User: The target is the small subunit of assimilatory nitrite reductase [NAD(P)H] from Planctomycetota, possibly a single domain: MSEFETVGKVSDFEENVGQAHPVNGRMVAVFMRNGEFSAIDDLCPHMGASLAEGHVEEDTVTCPWHAWRFCIKDGTWEDNPRVKVDSFEVRVVGEDVQVRVND

The starting antibody Fv is: VH: QVQLQESGPGLVKPSETLSLTCTVSGYSISRSGIWGWIRQPPGKGLEWIGSILHNGVAFYNPSLKTRVTISVDTSKNQFSLKLSSVTAADTAVYYCARWSRELTKKPGGRGPRRVIWGQGTMVTVSS VL: QSALTQPPSASGSPGQSVTISCTGTSSDTRYMDYVSWYQQHPGKAPKLMIYEASKRPSGVPDRFSGSKSGNTASLTVSGLQAEDEADYYCSSPDSDGSLVFGGGTKLTVL

Here is the predicted structure of the unmutated complex.
């Protein structure tokens, strides 16, 4: 198991505004909603658009390129749950938001 | 650092299946990237065939979709192309490629796009 | 699936600028915000020169620039040099997860 890495403080995140962070060699999109943090792969299957830059509504993020919607908690594509991007473990320790990306 | 190398038969008979493998070195397929195949008939333009994620999710060119399968073998660090029922029109140089982003620590920023291509392998469809 | 149209050829003299166009068929001009440009010398794999319409990857000289207006993306090569003679392809993602390439433009340095 790889270690958790700090991506920022709780106060650095805004409701429904994603942030992209490098964690263990991958770009990770991190979201906050109602005090709960979620993390998925930032690399949209749609040839690499950034999911962190997408519009967040409820628990989904819309890929900025072509309106594909992904669940921010488990990475599944709303229109076809067999299609998904990776999701990652997120925790808060003190004021630190931490993400773990395994090898 | 990351290198891609195509391999497979250079000659395929009409109606048979074209089968190619891309071997990835210097990086684990199971981590990050969109892994794809592109072809180029002699003297002609580039045509995207399809791409796959490490979890097996694949996307295909609609014009080829009924004949194409792309698969990944993370244990061998390889991904592959099968194109069935080939004709002379499938004669081309075949490239494998990886689309990814470079890492960046800028807050809210995206790293630059990166595309790595293999050297290409010529496949001729001839009786 | 959308199509991307490029002129089949372009030319310029050393030191001058040449612009290559890439026009999409989709009414949604946002597809053109994500155009990439590739340079390909004979016998070689393509090289990414521009992504997201106007951004340069690391190691690409700033005399290569990209822009977009409406449904047309443009690649401009300024300070033209002999080694810029190559084929140039635009590419854009489509809404179905596919990737579309233009037909290519052969750039000749006179």
């Amino acid at each position: 198991m790889s270690e958790f890495e700090t991506v920022g403080k709780v106060s650095d995140f805004e409701e429904n505004v994603g942030q992209a962070h490098p964690v263990n060699g991958r770009m990770v999109a991190v979201f906050m909603r109602n005090g709960e943090f979620s993390a998925i792969d930032d690399l949209c299957p749609h040839m690499g658009a950034s999911l962190a830059e997408g519009h967040v509504e409820e628990d989904t993020v819309t890929c900025p390129w072509h309106a594909w919607r992904f669940c921010i908690k488990d990475g599944t594509w709303e229109d076809n749950p067999r299609v998904k991007v990776d999701s990652f473990e997120v925790r808060v320790v003190g004021e630190d938001v931490q993400v773990r990306v395994n090898d | 650092q990351v290198q891609l190398q195509e391999s497979g038969p250079g000659l395929v008979k009409p109606s048979e299946t074209l089968s190619l493998t891309c071997t990835v070195s210097g990086y684990s397929i199971s981590r990050s990237g969109i892994w794809g195949w592109i072809r180029q008939p002699p003297g002609k333009g580039l045509e995207w065939i399809g791409s796959i994620l490490h979890n097996g999710v694949a996307f295909y060119n609609p014009s080829l979709k009924t004949r194409v399968t792309i698969s990944v073998d993370t244990s061998k660090n390889q991904f592959s192309l099968k194109l069935s029922s080939v004709t002379a029109a499938d004669t081309a140089v075949y490239y494998c490629a990886r689309w990814s982003r470079e890492l960046t620590k800028k807050p809210g920023g995206r790293g630059p796009r990166r595309v790595i291509w293999g050297q290409g392998t010529m496949v001729t469809v001839s009786s | 699936q959308s199509a991307l149209t490029q002129p089949p050829s372009a030319s310029g003299s050393p030191g001058q600028s040449v612009t290559i166009s890439c026009t999409g068929t989709s009414s949604d001009t946002r597809y053109m915000d994500y155009v990439s440009w590739y340079q390909q010398h004979p016998g070689k794999a393509p090289k990414l020169m521009i992504y997201e319409a106007s951004k340069r990857p690391s190691g690409v000289p700033d005399r290569f620039s990209g822009s977009k207006s409406g449904n047309t993306a443009s690649l401009t090569v300024s300070g033209l040099q002999a080694e810029d003679e190559a084929d140039y392809y635009c590419s854009s993602p489509d809404s179905d997860g596919s990737l579309v390439f233009g037909g290519g433009t052969k750039l000749t340095v006179l």

Where do they meet?

Advisor: Every structure and binding outcome here is predicted, not measured. Numbering is sequential along each chain; antibody residues are marked heavy or light, and unmarked residues are the target's.

The site is mostly loops. Heavy Ile34 covers Leu43, Pro45 and Met47, heavy Leu103 lies against Pro22 and Gly25 through Met27, and the light chain meets Trp65 and His66. Heavy Arg31 forms a salt bridge with Asp103.

User: What does heavy p.Arg31Tyr/p.Asn55Asp do, in CDR-H1 and CDR-H2?

Advisor: The predicted effect is neutral, so the start remains the working design. Heavy Tyr31 loses the salt bridge but keeps hydrogen bonds to the Asn24 and Arg26 backbone. Heavy Asp55 gives up asparagine's bond to the Lys84 backbone. Neither lost contact seems essential.

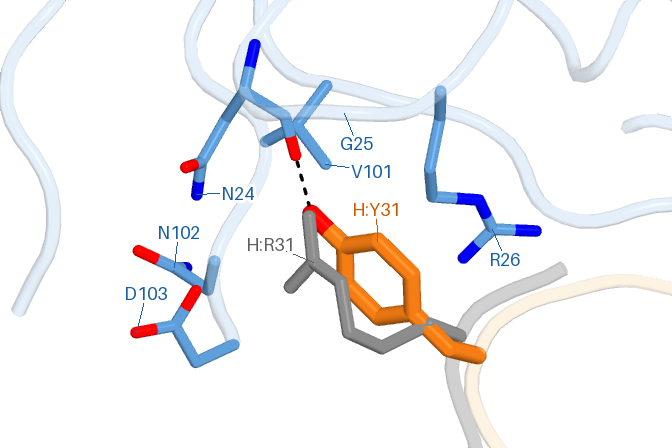
Heavy p.Arg31Tyr near Asn24, Arg26 and Asp103, with the old side chain gray, the new orange and target residues blue. Each close-up shows one of several predicted models, with close polar atoms joined by dashes; the text goes by what most predictions agree on, which may be fewer bonds.

User: And heavy p.Ile34Gln with light p.Pro93Ala/p.Gly97Asn, in CDR-H1 and CDR-L3?

Advisor: This is strongly disfavored by the calculation and is dropped. No reliable arrangement emerges, so the new contacts are unknown. Polar glutamine may suit heavy Ile34's hydrophobic patch poorly, but the light mutations also disturb residues touching Met47, Trp65 and His46.

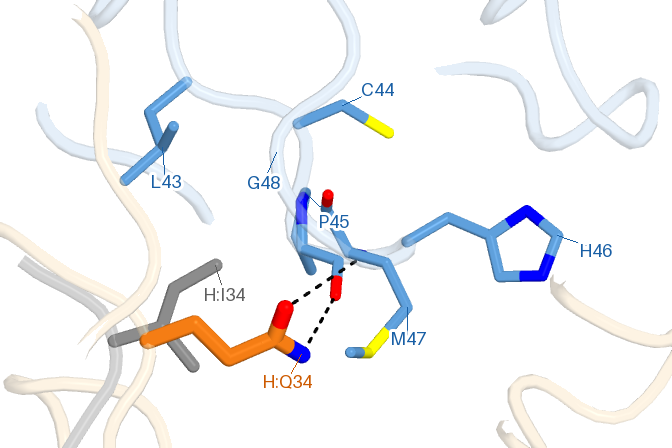
Heavy p.Ile34Gln beside Leu43, Pro45 and Met47.

User: What about heavy p.Gly111Ser/p.Arg113Leu in CDR-H3?

Advisor: It is predicted to stabilize the complex greatly and becomes the working design. Heavy Ser111 brushes Met27 and Asp42, where glycine had no steady contact. Heavy Leu113 rests against Gly48, replacing arginine's contacts with Trp65 and the Met47 backbone. Heavy Tyr27 also gains a hydrogen bond to the Gly25 backbone. The loop may seat better, though neither mutation is isolated.

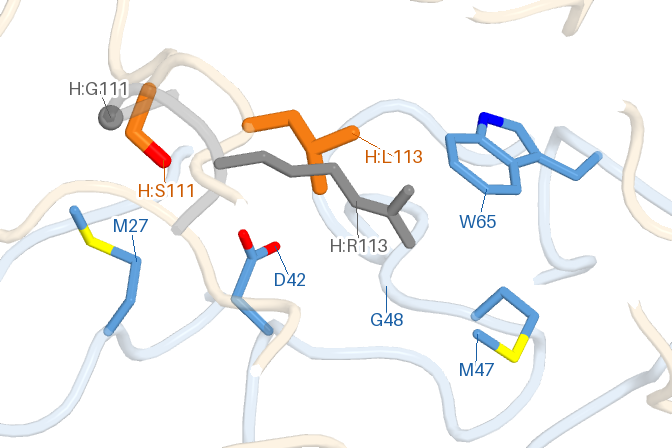
Heavy p.Gly111Ser/p.Arg113Leu with Met27, Asp42, Gly48 and Trp65.

User: How does heavy p.Arg31Gln/p.Arg101Ser fare, in CDR-H1 and CDR-H3?

Advisor: The predicted effect is strongly negative, and it is discarded. The model cannot place this antibody confidently. Heavy Arg101 had lain along Met27, Ala49 and Ser50 and hydrogen-bonded to the Gly48 backbone, a span serine cannot cover. Losing heavy Arg31 may contribute too.

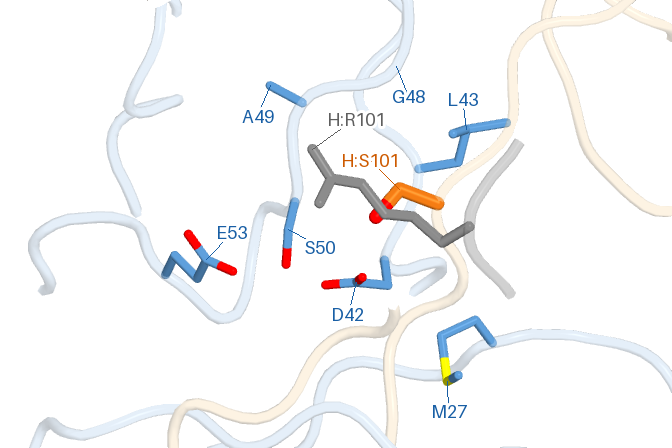
Heavy p.Arg101Ser laid onto the earlier design's pose, near Met27, Gly48, Ala49 and Ser50.

User: And heavy p.Ser32Tyr/p.Gly33Ala/p.Gly109Gln, in the same loops?

Advisor: It is predicted to destabilize the complex greatly, so the working design stays. Heavy Tyr32 reaches Asp41, Leu43 and Val85, well beyond serine's faint touch, while heavy Ala33, like glycine, only grazes Leu43. However, heavy Gln109 loses glycine's backbone bond to Ala20, and the heavy chain's bonds to Gly25 and Arg26 disappear. The added bulk may displace the loops.

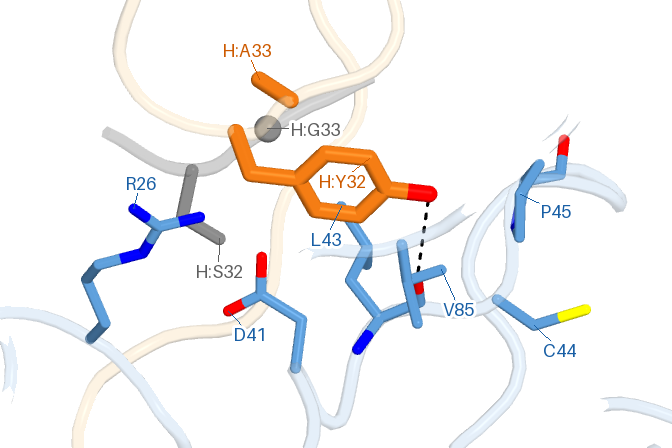
Heavy p.Ser32Tyr/p.Gly33Ala near Asp41, Leu43 and Val85.

User: What of heavy p.Leu103Ser with light p.Tyr34Phe, in CDR-H3 and CDR-L1?

Advisor: The calculation disfavors it, and it is not kept. Heavy Ser103 only skims Pro22 and Met27, which leucine covered. Light Phe34 still touches Pro64 and Trp65 but lacks the hydroxyl that bonded to the Pro64 backbone. Either loss could matter.

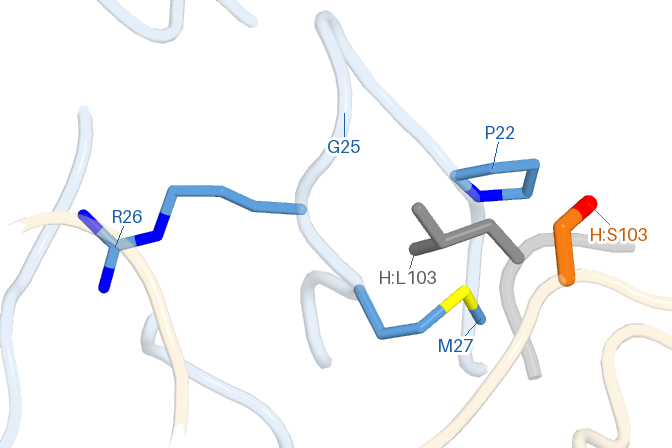
Heavy p.Leu103Ser facing Pro22, Gly25, Arg26 and Met27.

User: And light p.Pro93His/p.Gly97Asp in CDR-L3?

Advisor: The predicted effect is positive, making this the working design. Light His93 trades proline's Met47 contact for His66 and keeps Trp65, plausible neighbors for an aromatic ring. Light Asp97 bonds through its backbone to His46, which glycine was only brushing. Heavy Ser111 gains a bond to Asp42, while heavy Arg31 loses its salt bridge.

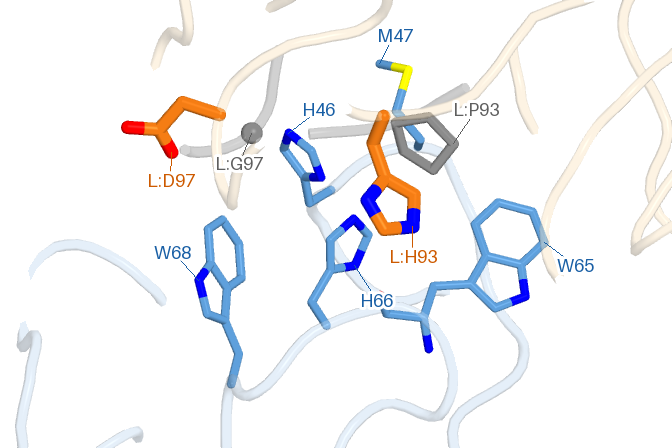
Light p.Pro93His/p.Gly97Asp with His46, Trp65 and His66.

User: What does heavy p.Leu53Thr/p.Val57Ile/p.Ala58Thr do in CDR-H2?

Advisor: It is favored by the calculation and is carried forward. Heavy Thr53 keeps leucine's Pro45 contact, heavy Ile57 meets Val83 where valine met Arg82, and heavy Thr58 loses alanine's backbone bond to Arg82. The hydrophobic pairing with Val83 may help, but the contacts do not clearly explain the gain.

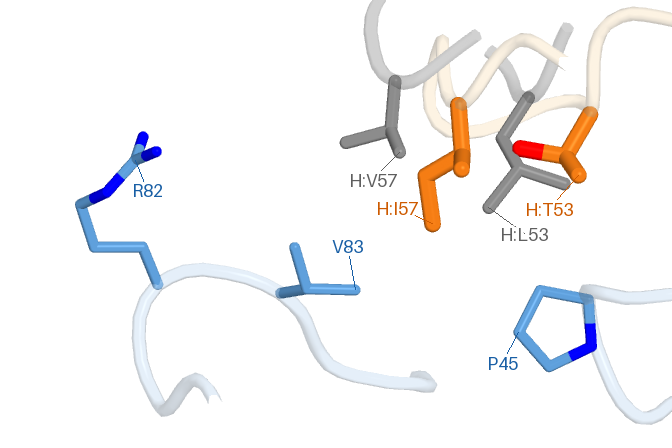
Heavy p.Leu53Thr/p.Val57Ile near Pro45, Arg82 and Val83.

User: How about heavy p.Ile34Val with light p.His93Pro?

Advisor: The prediction is essentially unchanged, so neither is adopted. Heavy Val34 holds Leu43 and Pro45 but falls short of Met47. Light Pro93 retains little of histidine's contact with Trp65 and His66. A smaller hydrophobic residue seems tolerable at heavy 34.

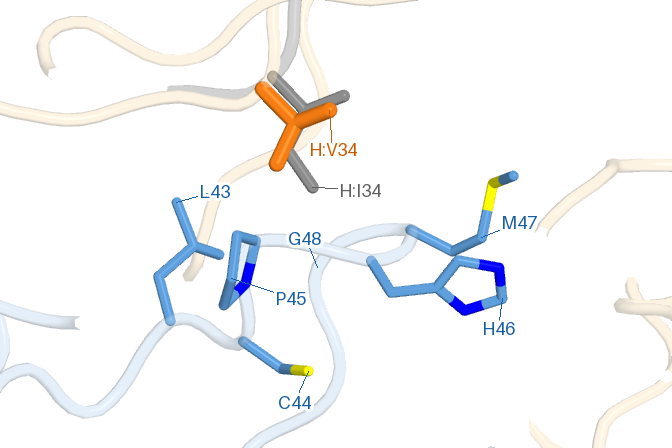
Heavy p.Ile34Val beside Leu43, Pro45 and Met47.

User: And heavy p.Thr104Ser with light p.Asp94Ser, in CDR-H3 and CDR-L3?

Advisor: The calculation is indifferent, and the working design stands. Heavy Ser104 grazes Pro22 and Met27 as threonine did, and light Ser94 loses a faint His66 contact. Both positions appear peripheral.

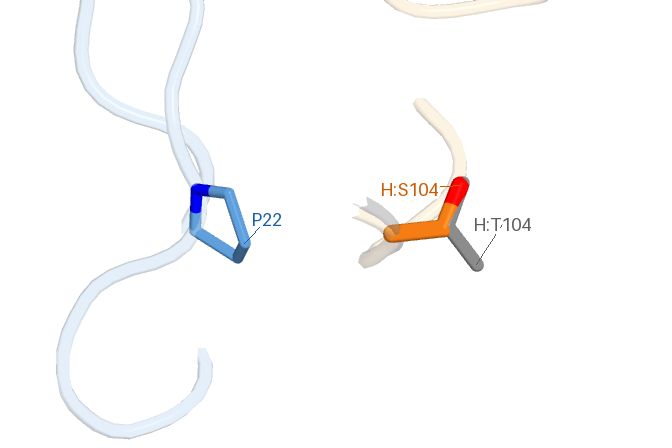
Heavy p.Thr104Ser near Pro22.

User: What about light p.Glu52Ile/p.Asp94Ser, in CDR-L2 and CDR-L3?

Advisor: The predicted effect is neutral, and it is set aside. Light Ile52 keeps the Trp65 contact and removes a negative charge near Glu53, but light Lys55 loses its salt bridge to that glutamate. These changes may cancel. Light Ser94 again makes no steady contact.

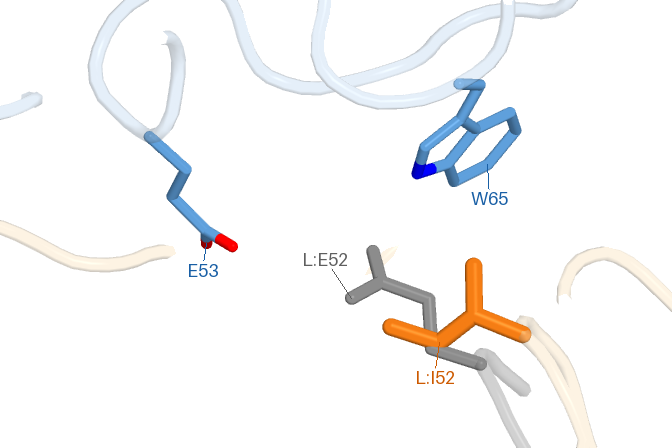
Light p.Glu52Ile near Glu53 and Trp65.

User: And heavy p.Gly109His/p.Leu113Tyr in CDR-H3?

Advisor: Predicted stability is about the same, so nothing carries over. Heavy His109 preserves the Ala20 backbone bond and adds Gln19 and His21. Heavy Tyr113 engages Gly48 and Trp65 more fully than leucine and bonds to the Met47 backbone. Losses elsewhere, including heavy Leu103 against Pro22, may offset this.

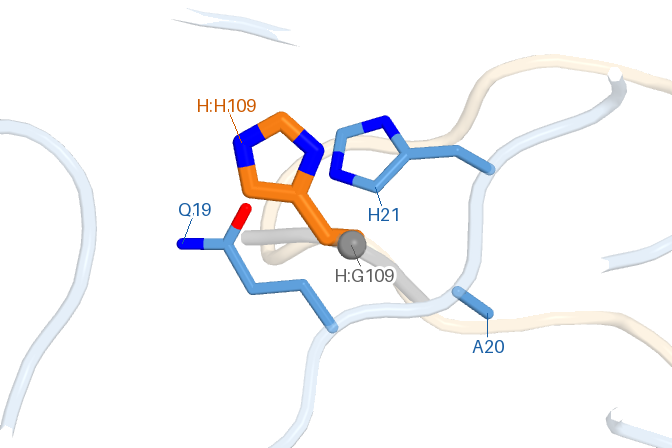
Heavy p.Gly109His along Gln19, Ala20 and His21.

User: How does heavy p.Arg31Val/p.Ser32Trp fare in CDR-H1?

Advisor: It is predicted to destabilize the complex and is dropped. Heavy Val31 keeps the backbone bond to Arg26 but loses arginine's bonds to Asn24 and Asn102. Heavy Trp32 bonds to Asp41 and presses against Arg26, Met27 and Leu43, while heavy Arg101 loses Met27 and Leu43. The large ring may crowd out its neighbor.

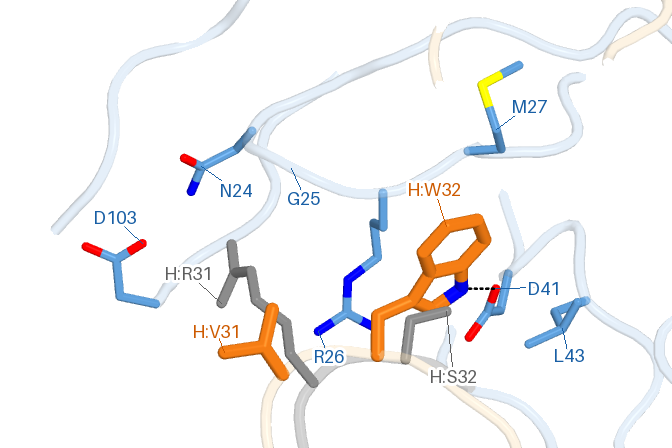
Heavy p.Arg31Val/p.Ser32Trp near Asn24, Arg26, Met27, Asp41 and Leu43.

User: What of heavy p.His54Tyr in CDR-H2 with light p.His93Pro/p.Asp97Gly?

Advisor: The predicted effect is negligible, leaving the working design in place. Heavy Tyr54 swaps histidine's Asp41 bond for one to the Asp86 backbone. Light Pro93 regains Met47, while light Gly97 loses the His46 bond. Since this undoes an earlier favored pair, the tyrosine may be compensating, though it is never tested alone.

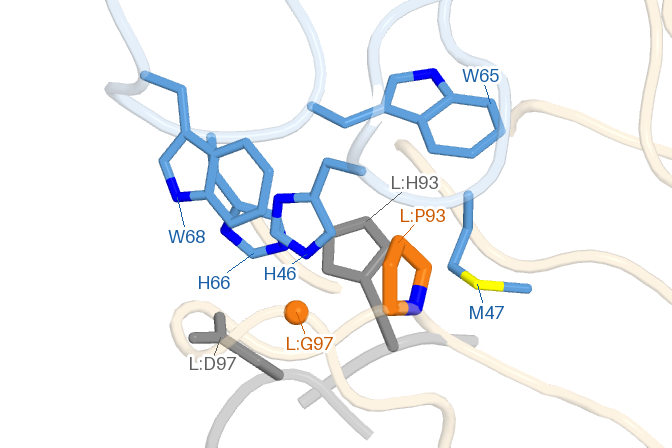
Light p.His93Pro/p.Asp97Gly with His46, Met47, Trp65 and His66.

User: And heavy p.Tyr27Ser with light p.Lys55His, in CDR-H1 and CDR-L2?

Advisor: The calculation strongly disfavors it, so it is discarded. Heavy Ser27 loses tyrosine's bond to the Gly25 backbone, light His55 loses the Glu53 salt bridge, and CDR-H3 releases Val7 and Ala20. That bridge vanished earlier without net cost, which hints at the tyrosine but does not isolate it.

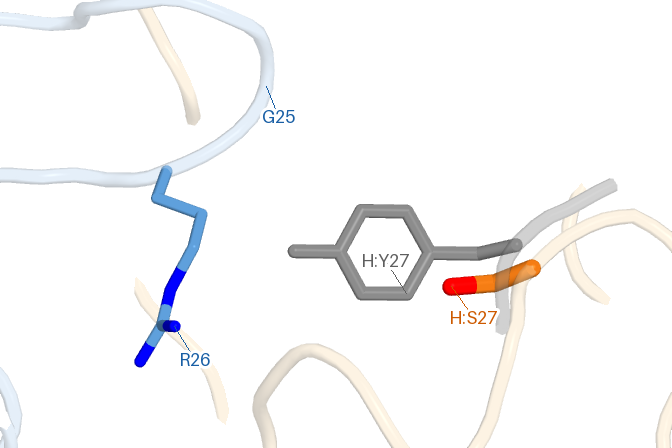
Heavy p.Tyr27Ser near Gly25 and Arg26.

User: What does heavy p.Arg101Met/p.Leu103Arg do in CDR-H3?

Advisor: The predicted effect is strongly negative, and it is not retained. Heavy Met101 keeps Met27, Leu43 and Ser50 but cannot supply arginine's bond to the Gly48 backbone. Heavy Arg103 hardly reaches Pro22 and Met27; its charge probably suits leucine's nonpolar patch poorly.

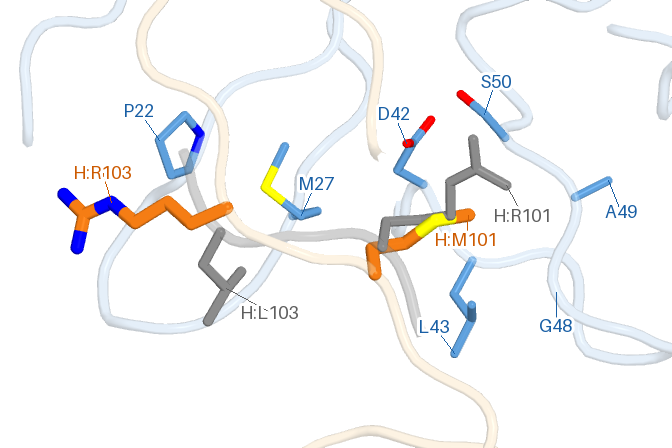
Heavy p.Arg101Met/p.Leu103Arg near Pro22, Met27, Leu43 and Gly48.

User: Which design comes out best?

Advisor: The one combining heavy p.Leu53Thr/p.Val57Ile/p.Ala58Thr/p.Gly111Ser/p.Arg113Leu with light p.Pro93His/p.Gly97Asp. It is strongly favored over the start, with a confidently predicted interface: VH: QVQLQESGPGLVKPSETLSLTCTVSGYSISRSGIWGWIRQPPGKGLEWIGSITHNGITFYNPSLKTRVTISVDTSKNQFSLKLSSVTAADTAVYYCARWSRELTKKPGGRSPLRVIWGQGTMVTVSS VL: QSALTQPPSASGSPGQSVTISCTGTSSDTRYMDYVSWYQQHPGKAPKLMIYEASKRPSGVPDRFSGSKSGNTASLTVSGLQAEDEADYYCSSHDSDDSLVFGGGTKLTVL

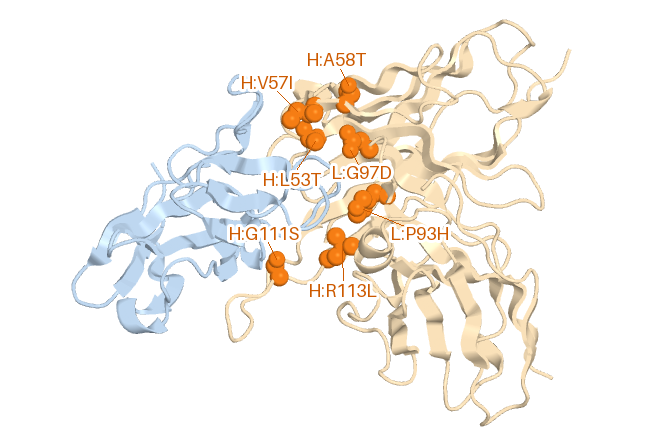
The final complex, with the target pale blue, the antibody pale orange and side chains differing from the start as orange spheres.

User: What does this target want from a binder?

Advisor: Mutations came in groups, so individual preferences are inferences. The predictions favor hydrophobic cover with hydrogen bonds to the target's backbone: heavy Leu103 over Pro22 and Met27, isoleucine or valine at heavy 34 over Leu43 and Pro45, heavy Arg101 reaching Gly48 and heavy Tyr27 reaching Gly25. Arginine or tyrosine at heavy 31 can reach Asn24.

The largest predicted gain pairs heavy Ser111 with uncharged heavy Leu113. Further gains come with heavy Thr53, Ile57 and Thr58, and with light His93 and Asp97, although the light pair appears replaceable.

The predictions argue against large aromatics at heavy 32, polar residues at heavy 34 or 103, and replacing heavy Arg101 or Tyr27. Extra contacts seem to offer little when they displace these anchors.